Minibinder design against a MerR family transcriptional regulator

The target was a MerR family transcriptional regulator from Actinomycetes.

Target sequence: MTTPRYVLARRPGMQLDDFAKRCALHPDMVRRLVALGLVACQQDARGDLRFEPSALLTVGRIQRLRTGLGLNYAAIGLVLDLLDHIEELESDSRRRRASRWTSTS

Starting binder sequence: MSDEGLSVDERFERLIRRARRQSPRLADALRRVVRAMSGVPEELREALAELLEGMGNPEPLIRFLASHIN

The predicted pose of the binder on its target:
Amino acid sequence: MTTPRYVLARRPGMQLDDFAKRCALHPDMVRRLVALGLVACQQDARGDLRFEPSALLTVGRIQRLRTGLGLNYAAIGLVLDLLDHIEELESDSRRRRASRWTSTS
Amino acid sequence: MSDEGLSVDERFERLIRRARRQSPRLADALRRVVRAMSGVPEELREALAELLEGMGNPEPLIRFLASHIN
């Protein structure tokens, strides 16, 4: 009997080409978003960019704000910061209320 | 009065009043956004006020933000 359908080597983030492919963006556009400070990444030992899965969510918001609202990148950065703060505050509030009313099971 | 003389709260009150002229629902949406931001650093709140003040039509952004709060 085998168990290791879960054998996933946690990589130190996605490579730029893979990340860009998942975002449906050209790698140069991803580099631009990083340079503008809108998308966080790390550098590996070779100096290559690595992206955490959460950065996919950030890019998705950037694309919605650009295509849906026509905002420039400075305004997008502001909106992203505001949404992060608001969602954190709402998540904390829900967690406190849920923990008083719901069982852990 | 100049923007430097207004608090961020006064700036949002002016924006809410402008939004009310378009619709009471839009003003209510902006009021909810402002309340949700009470725990947000003041610099970000001031920047949002400036963005909304400079937009020709701030309604889509107000609706977008309101859709992300309770």

All structures and binding outcomes here were computed rather than measured, and may be mistaken.

1. A47K/I69V came out ahead of the starting design in the prediction and became the running best. In binder helix 3, Lys47 lay against target Leu78, as alanine had. In helix 4, the smaller Val69 kept isoleucine's contact with target Ile86. The unchanged partners did not explain the gain, and neither edit could be credited alone.

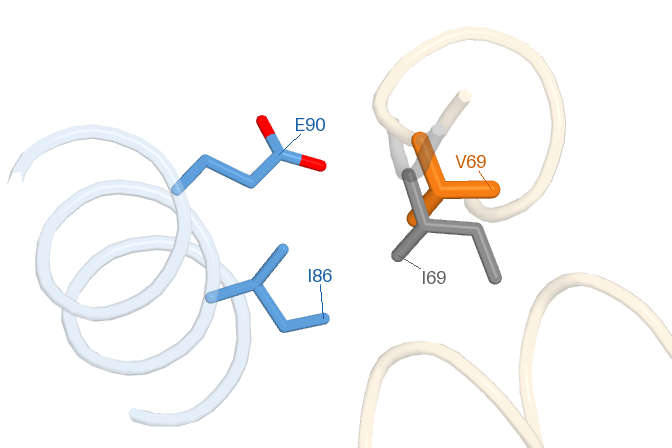
I69V near target Ile86 and Glu90, with the old side chain gray, the new one orange and target residues blue. Throughout, dashed lines are the polar contacts of just the one model drawn; some don't hold up in repeat predictions, and the text doesn't count them.

2. L44Q/L61I ranked lower than the running best and was dropped. Binder Leu44 had rested against target Asp81 and His85, whereas the polar glutamine only grazed them and Leu78. Binder Ile61 kept target Leu69 and added Leu71 and Val79. Looser packing at position 44 may have outweighed those additions, though isoleucine could also have been a poor fit.

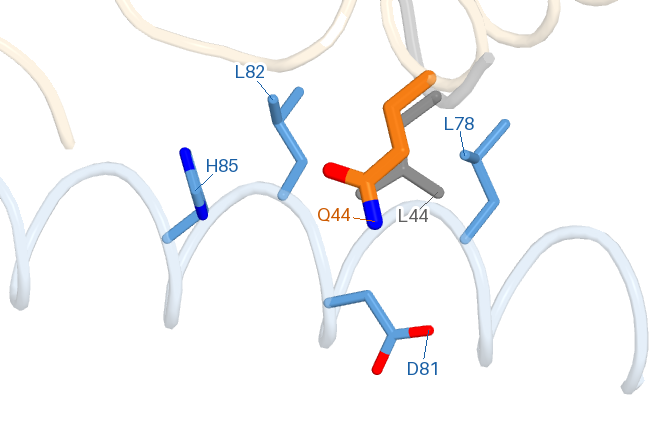
L44Q with target Leu78, Asp81, Leu82 and His85.

3. V69F was predicted to be damaging, so valine stayed. Phenylalanine still met target Ile86, but elsewhere binder Leu61 lost contact with target Leu69. A bulky ring at the end of helix 4 may have disturbed how that helix sat.

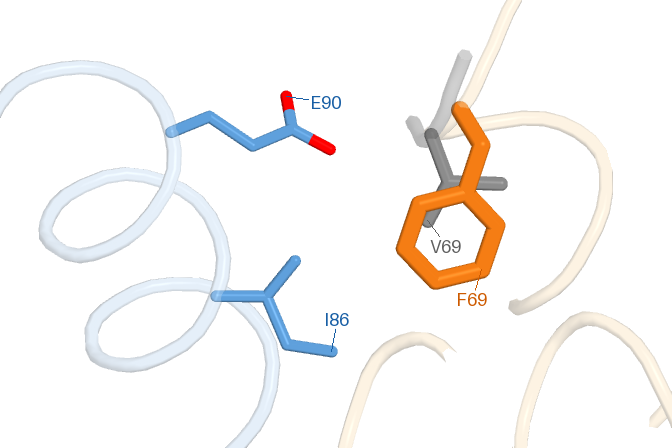
V69F with target Ile86 and Glu90.

4. M37W was far less likely to bind, by the model, and was discarded. From binder helix 2, tryptophan touched target Leu82 and Ile86, as methionine had. Nearby, binder Leu44 gained target Leu82, while binder Val40 lost target His85. The rigid indole probably fitted this hydrophobic patch less well than a slender, flexible chain.

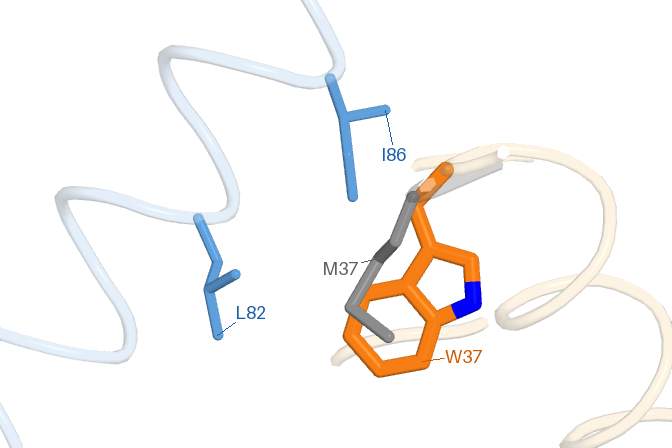
M37W with target Leu82 and Ile86.

5. L48Y/L65F came out behind in the prediction and was not kept. Binder Tyr48 retained leucine's contact with target Leu82. Binder Leu65 had only brushed target Val79 and Leu83, while phenylalanine engaged both, along with Leu82 and Ile86. Despite the broader contact, either ring may have crowded the interface or the binder's core.

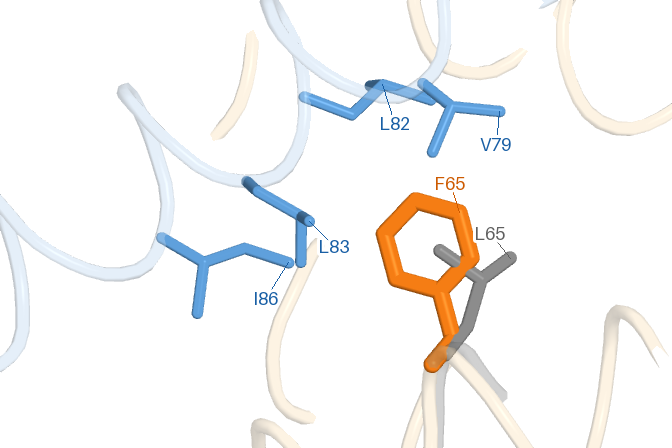
L65F with target Val79, Leu82, Leu83 and Ile86.

6. H68E was predicted to be advantageous and joined the running best. Glutamate in binder helix 4 kept histidine's contact with target Leu83 and formed salt bridges with target Arg61 and Arg64. Binder Phe64 also gained target Arg64, while losing Leu69, Val79 and Leu83. The benefit probably came from giving this basic patch a polar partner able to accept its hydrogen bonds.

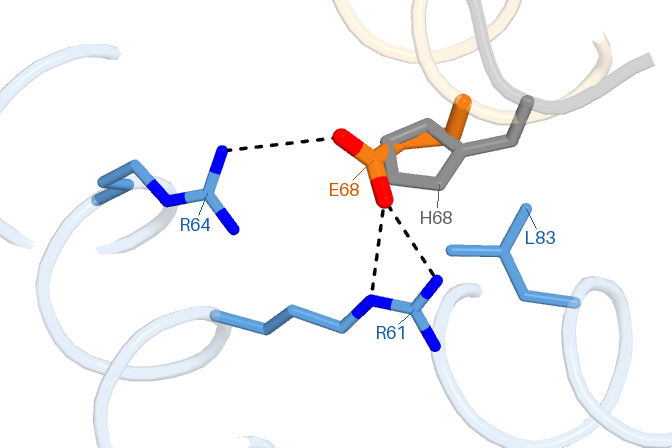
H68E with target Arg61, Arg64 and Leu83.

7. A36K/E53A/P58I/S67E ranked higher, and all four edits were carried forward. In binder helix 2, Lys36 preserved alanine's contact with target Ile86 and added a salt bridge to target Glu90. Binder Glu67 skimmed target Arg64, where serine had made no lasting contact, and binder Phe64 regained target Val79. Binder positions 53 and 58 had no stable target partner before or after. Lysine's greasy stem and charged tip offered a plausible explanation, but that edit was not isolated.

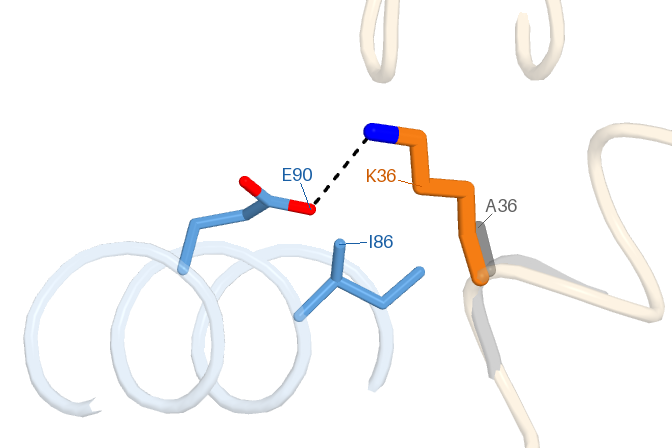
A36K with target Ile86 and Glu90.

8. M37L/P41E/K47M/L48V fell far behind in the prediction and was dropped. Pro41, in the binder loop before helix 3, had leaned on target His85, and glutamate lost that contact. Binder Leu37 still met target Leu82 and Ile86, binder Met47 kept target Leu78, and binder Val48 touched target Leu78 as well as Leu82. Losing proline's packing and rigidity was a likely cause, although any of the edits could have contributed.

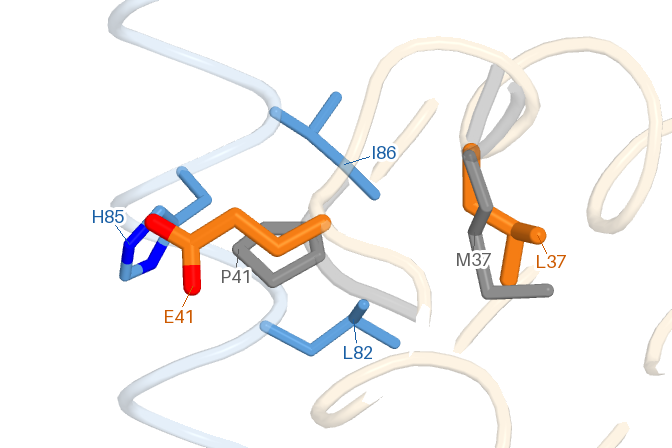
M37L/P41E with target Leu82, His85 and Ile86.

9. L44V/E68H ranked far lower, leaving the running best unchanged. Back at binder position 68, histidine kept target Leu83 but gave up the salt bridges to Arg61 and Arg64. Binder Val44 exchanged target Asp81 and His85 for Leu82, which binder Val40 also reached, and binder Lys36 lost target Ile86. Undoing the earlier gain at position 68 probably accounted for some of the drop.

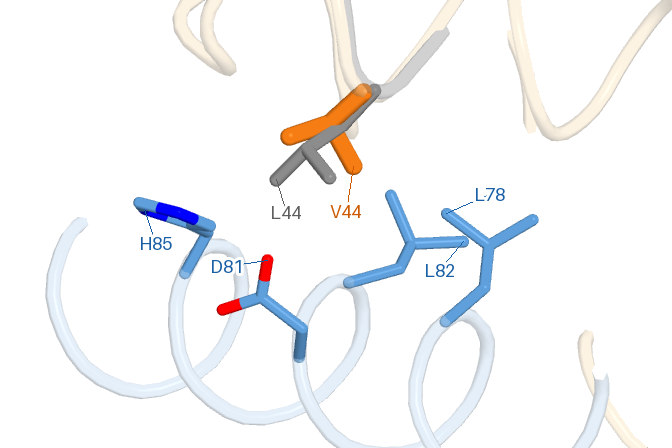
L44V with target Leu78, Asp81, Leu82 and His85.

10. L44V/I58M was predicted to be tolerated, ranking about level, and was not adopted. Binder Val44 again left target Asp81 and His85 for Leu82, joined by binder Val40. Binder Met58, like isoleucine, had no lasting target contact. A smaller hydrophobic residue thus seemed acceptable at position 44, pointing to E68H as the previous variant's main liability.

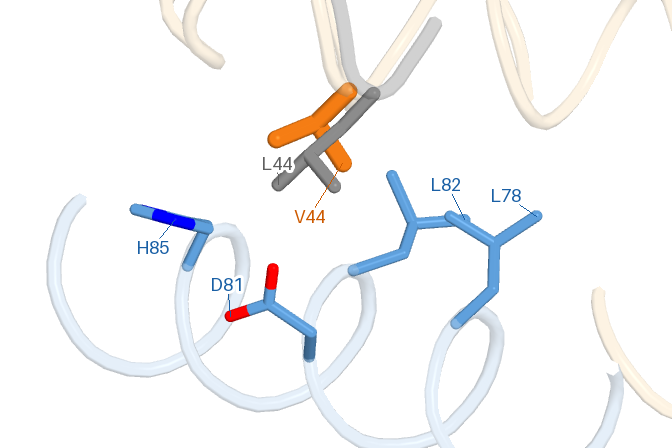
L44V beside target Leu78, Asp81, Leu82 and His85.

11. E68Q was about as likely to bind as the running best, by the model, and glutamate was retained. Glutamine replaced the salt bridges with a hydrogen bond to target Arg61 and stayed against Leu83, while binder Phe64 lost target Val79. A neutral hydrogen-bond acceptor apparently served about as well as a negative charge.

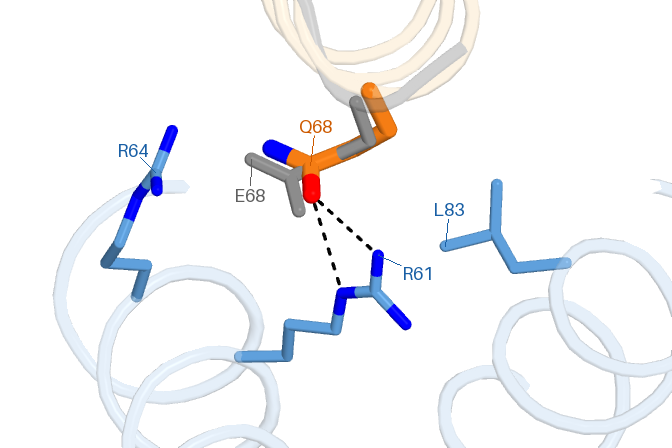
E68Q with target Arg61, Arg64 and Leu83.

12. L65S was predicted to be severely damaging and was rejected. Binder Leu65 had made only glancing contact with target Val79, Leu82 and Leu83, yet with serine the binder could not be reliably placed on the target. Those light contacts hardly explained such a loss. Leucine may have supported helix 4 within the fold, a role ill suited to a small polar residue.

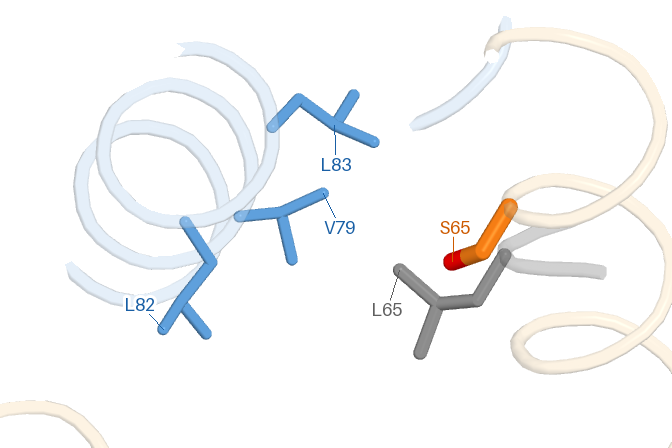
L65S with target Val79, Leu82 and Leu83.

13. P60L/V69Y came out far behind in the prediction and was set aside. Binder Leu60 touched target Leu69, as proline had. Binder Tyr69 kept target Ile86, added Leu83 and Glu87, and hydrogen-bonded to the Leu83 backbone. The added contacts did not explain the decline. Taken with V69F, it suggested that aromatic bulk was unwelcome at binder position 69, though removing proline early in helix 4 may also have mattered.

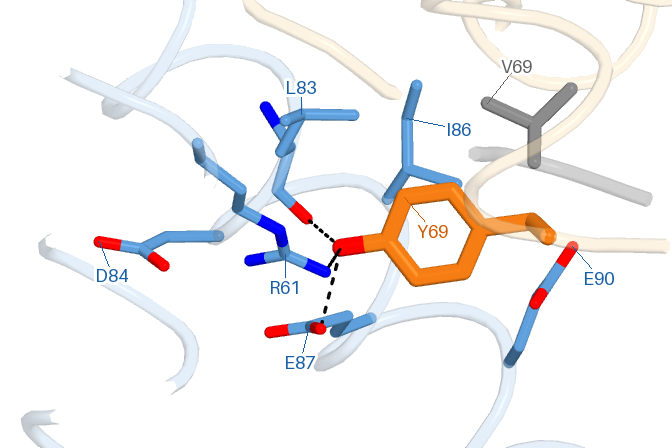
V69Y with target Arg61, Leu83, Asp84, Ile86, Glu87 and Glu90.

14. L61V ranked lower, so leucine remained. Binder Leu61 had sat against target Leu69, which the shorter valine scarcely reached, although binder Phe64 picked up that contact. Reduced reach or the poorer helix-forming tendency of a beta-branched residue could have been responsible. The latter would also fit the earlier variant containing L61I.

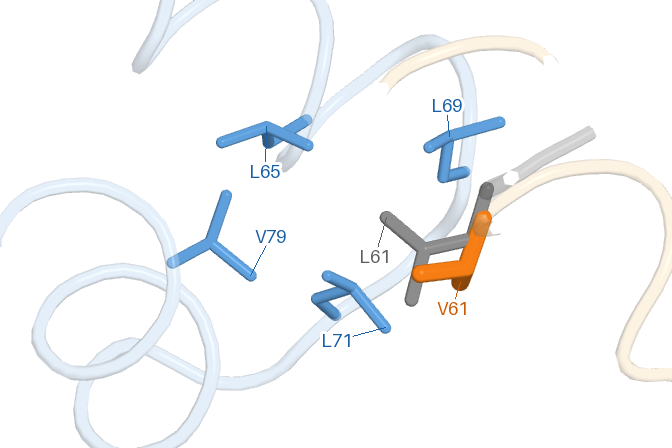
L61V with target Leu65, Leu69, Leu71 and Val79.

15. L44V/A53R came out roughly even in the prediction and was not carried forward. Once more, binder Val44 and Val40 met target Leu82, and position 44 released target Asp81 and His85. Neither alanine nor arginine at binder position 53 engaged the target steadily, consistent with a permissive site on helix 3.

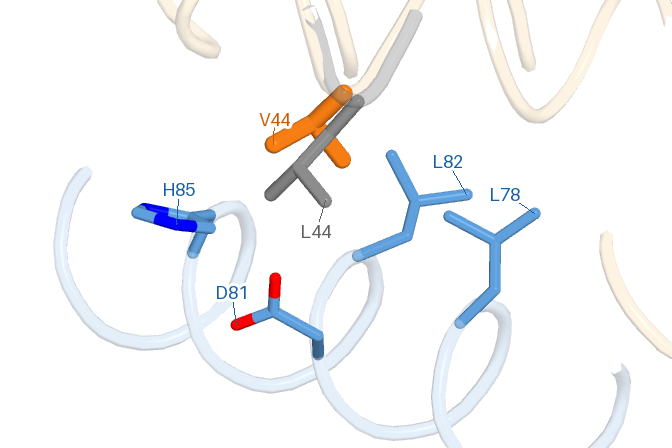
L44V near target Leu78, Asp81, Leu82 and His85.

16. L61W/F64D was much less likely to bind, by the model, and was discarded. Binder Leu61 had contacted target Leu69, and binder Phe64 had nestled among target Arg61, Arg64, Leu65 and Val79. The modelled complex was too uncertain to assign new contacts. Replacing a hydrophobic ring with a short acid, forcing in tryptophan, or both may have unseated helix 4.

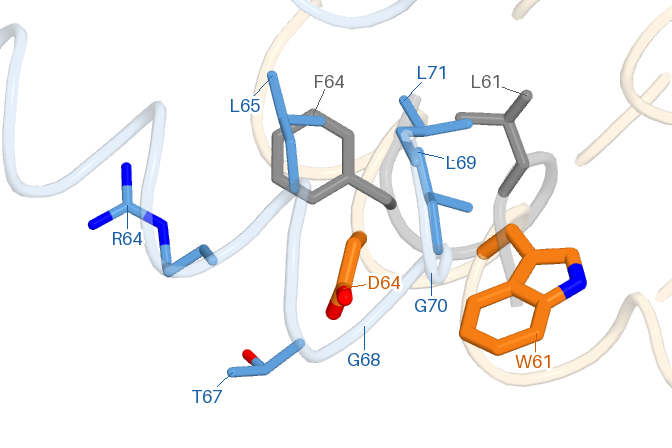
L61W/F64D with target residues including Arg64, Leu65, Leu69 and Leu71.

The best design overall was variant 7, which carried A36K/A47K/E53A/P58I/S67E/H68E/I69V. It ranked far higher than the start and had a confidently predicted interface.

Final binder sequence: MSDEGLSVDERFERLIRRARRQSPRLADALRRVVRKMSGVPEELREKLAELLAGMGNIEPLIRFLAEEVN

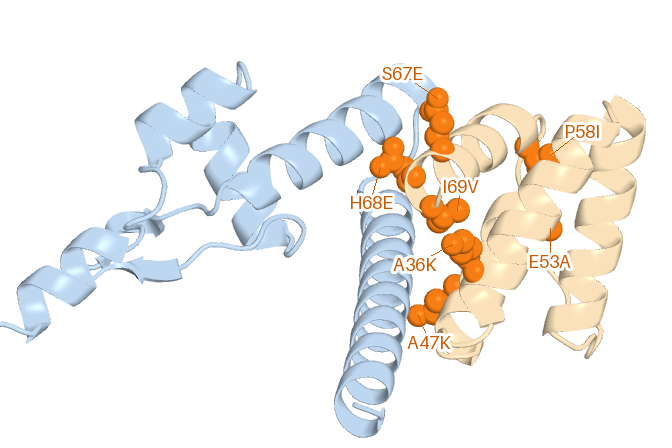
The final complex, with the target pale blue, the binder pale orange and side chains that differ from the start as orange spheres.

The predictions favored mostly aliphatic cover for the target's hydrophobic helical surface. Binder Met37, Leu48 and Val69 covered target Leu82 and Ile86, while binder Lys47 and Leu51 covered the patch at target Ala75 and Leu78. Binder Val40, Pro41 and Leu44 gathered at target His85, with valine tolerated at position 44. Binder Pro60 and Leu61 met target Leu69, and binder Phe64 supplied a ring beside target Leu65 and Val79. At the charged edges, the predictions favored glutamate or glutamine at binder position 68, facing target Arg61, and less certainly lysine at binder position 36, facing target Glu90.

They disfavored tryptophan at binder position 37, aromatic rings at 69, valine at 61 and serine at 65. Evidence against glutamine at 44, rings at 48 and 65, or replacing binder Pro41, Pro60 or Phe64 came only from combined edits. Extra contacts from larger side chains were not in themselves a sign of better predicted binding.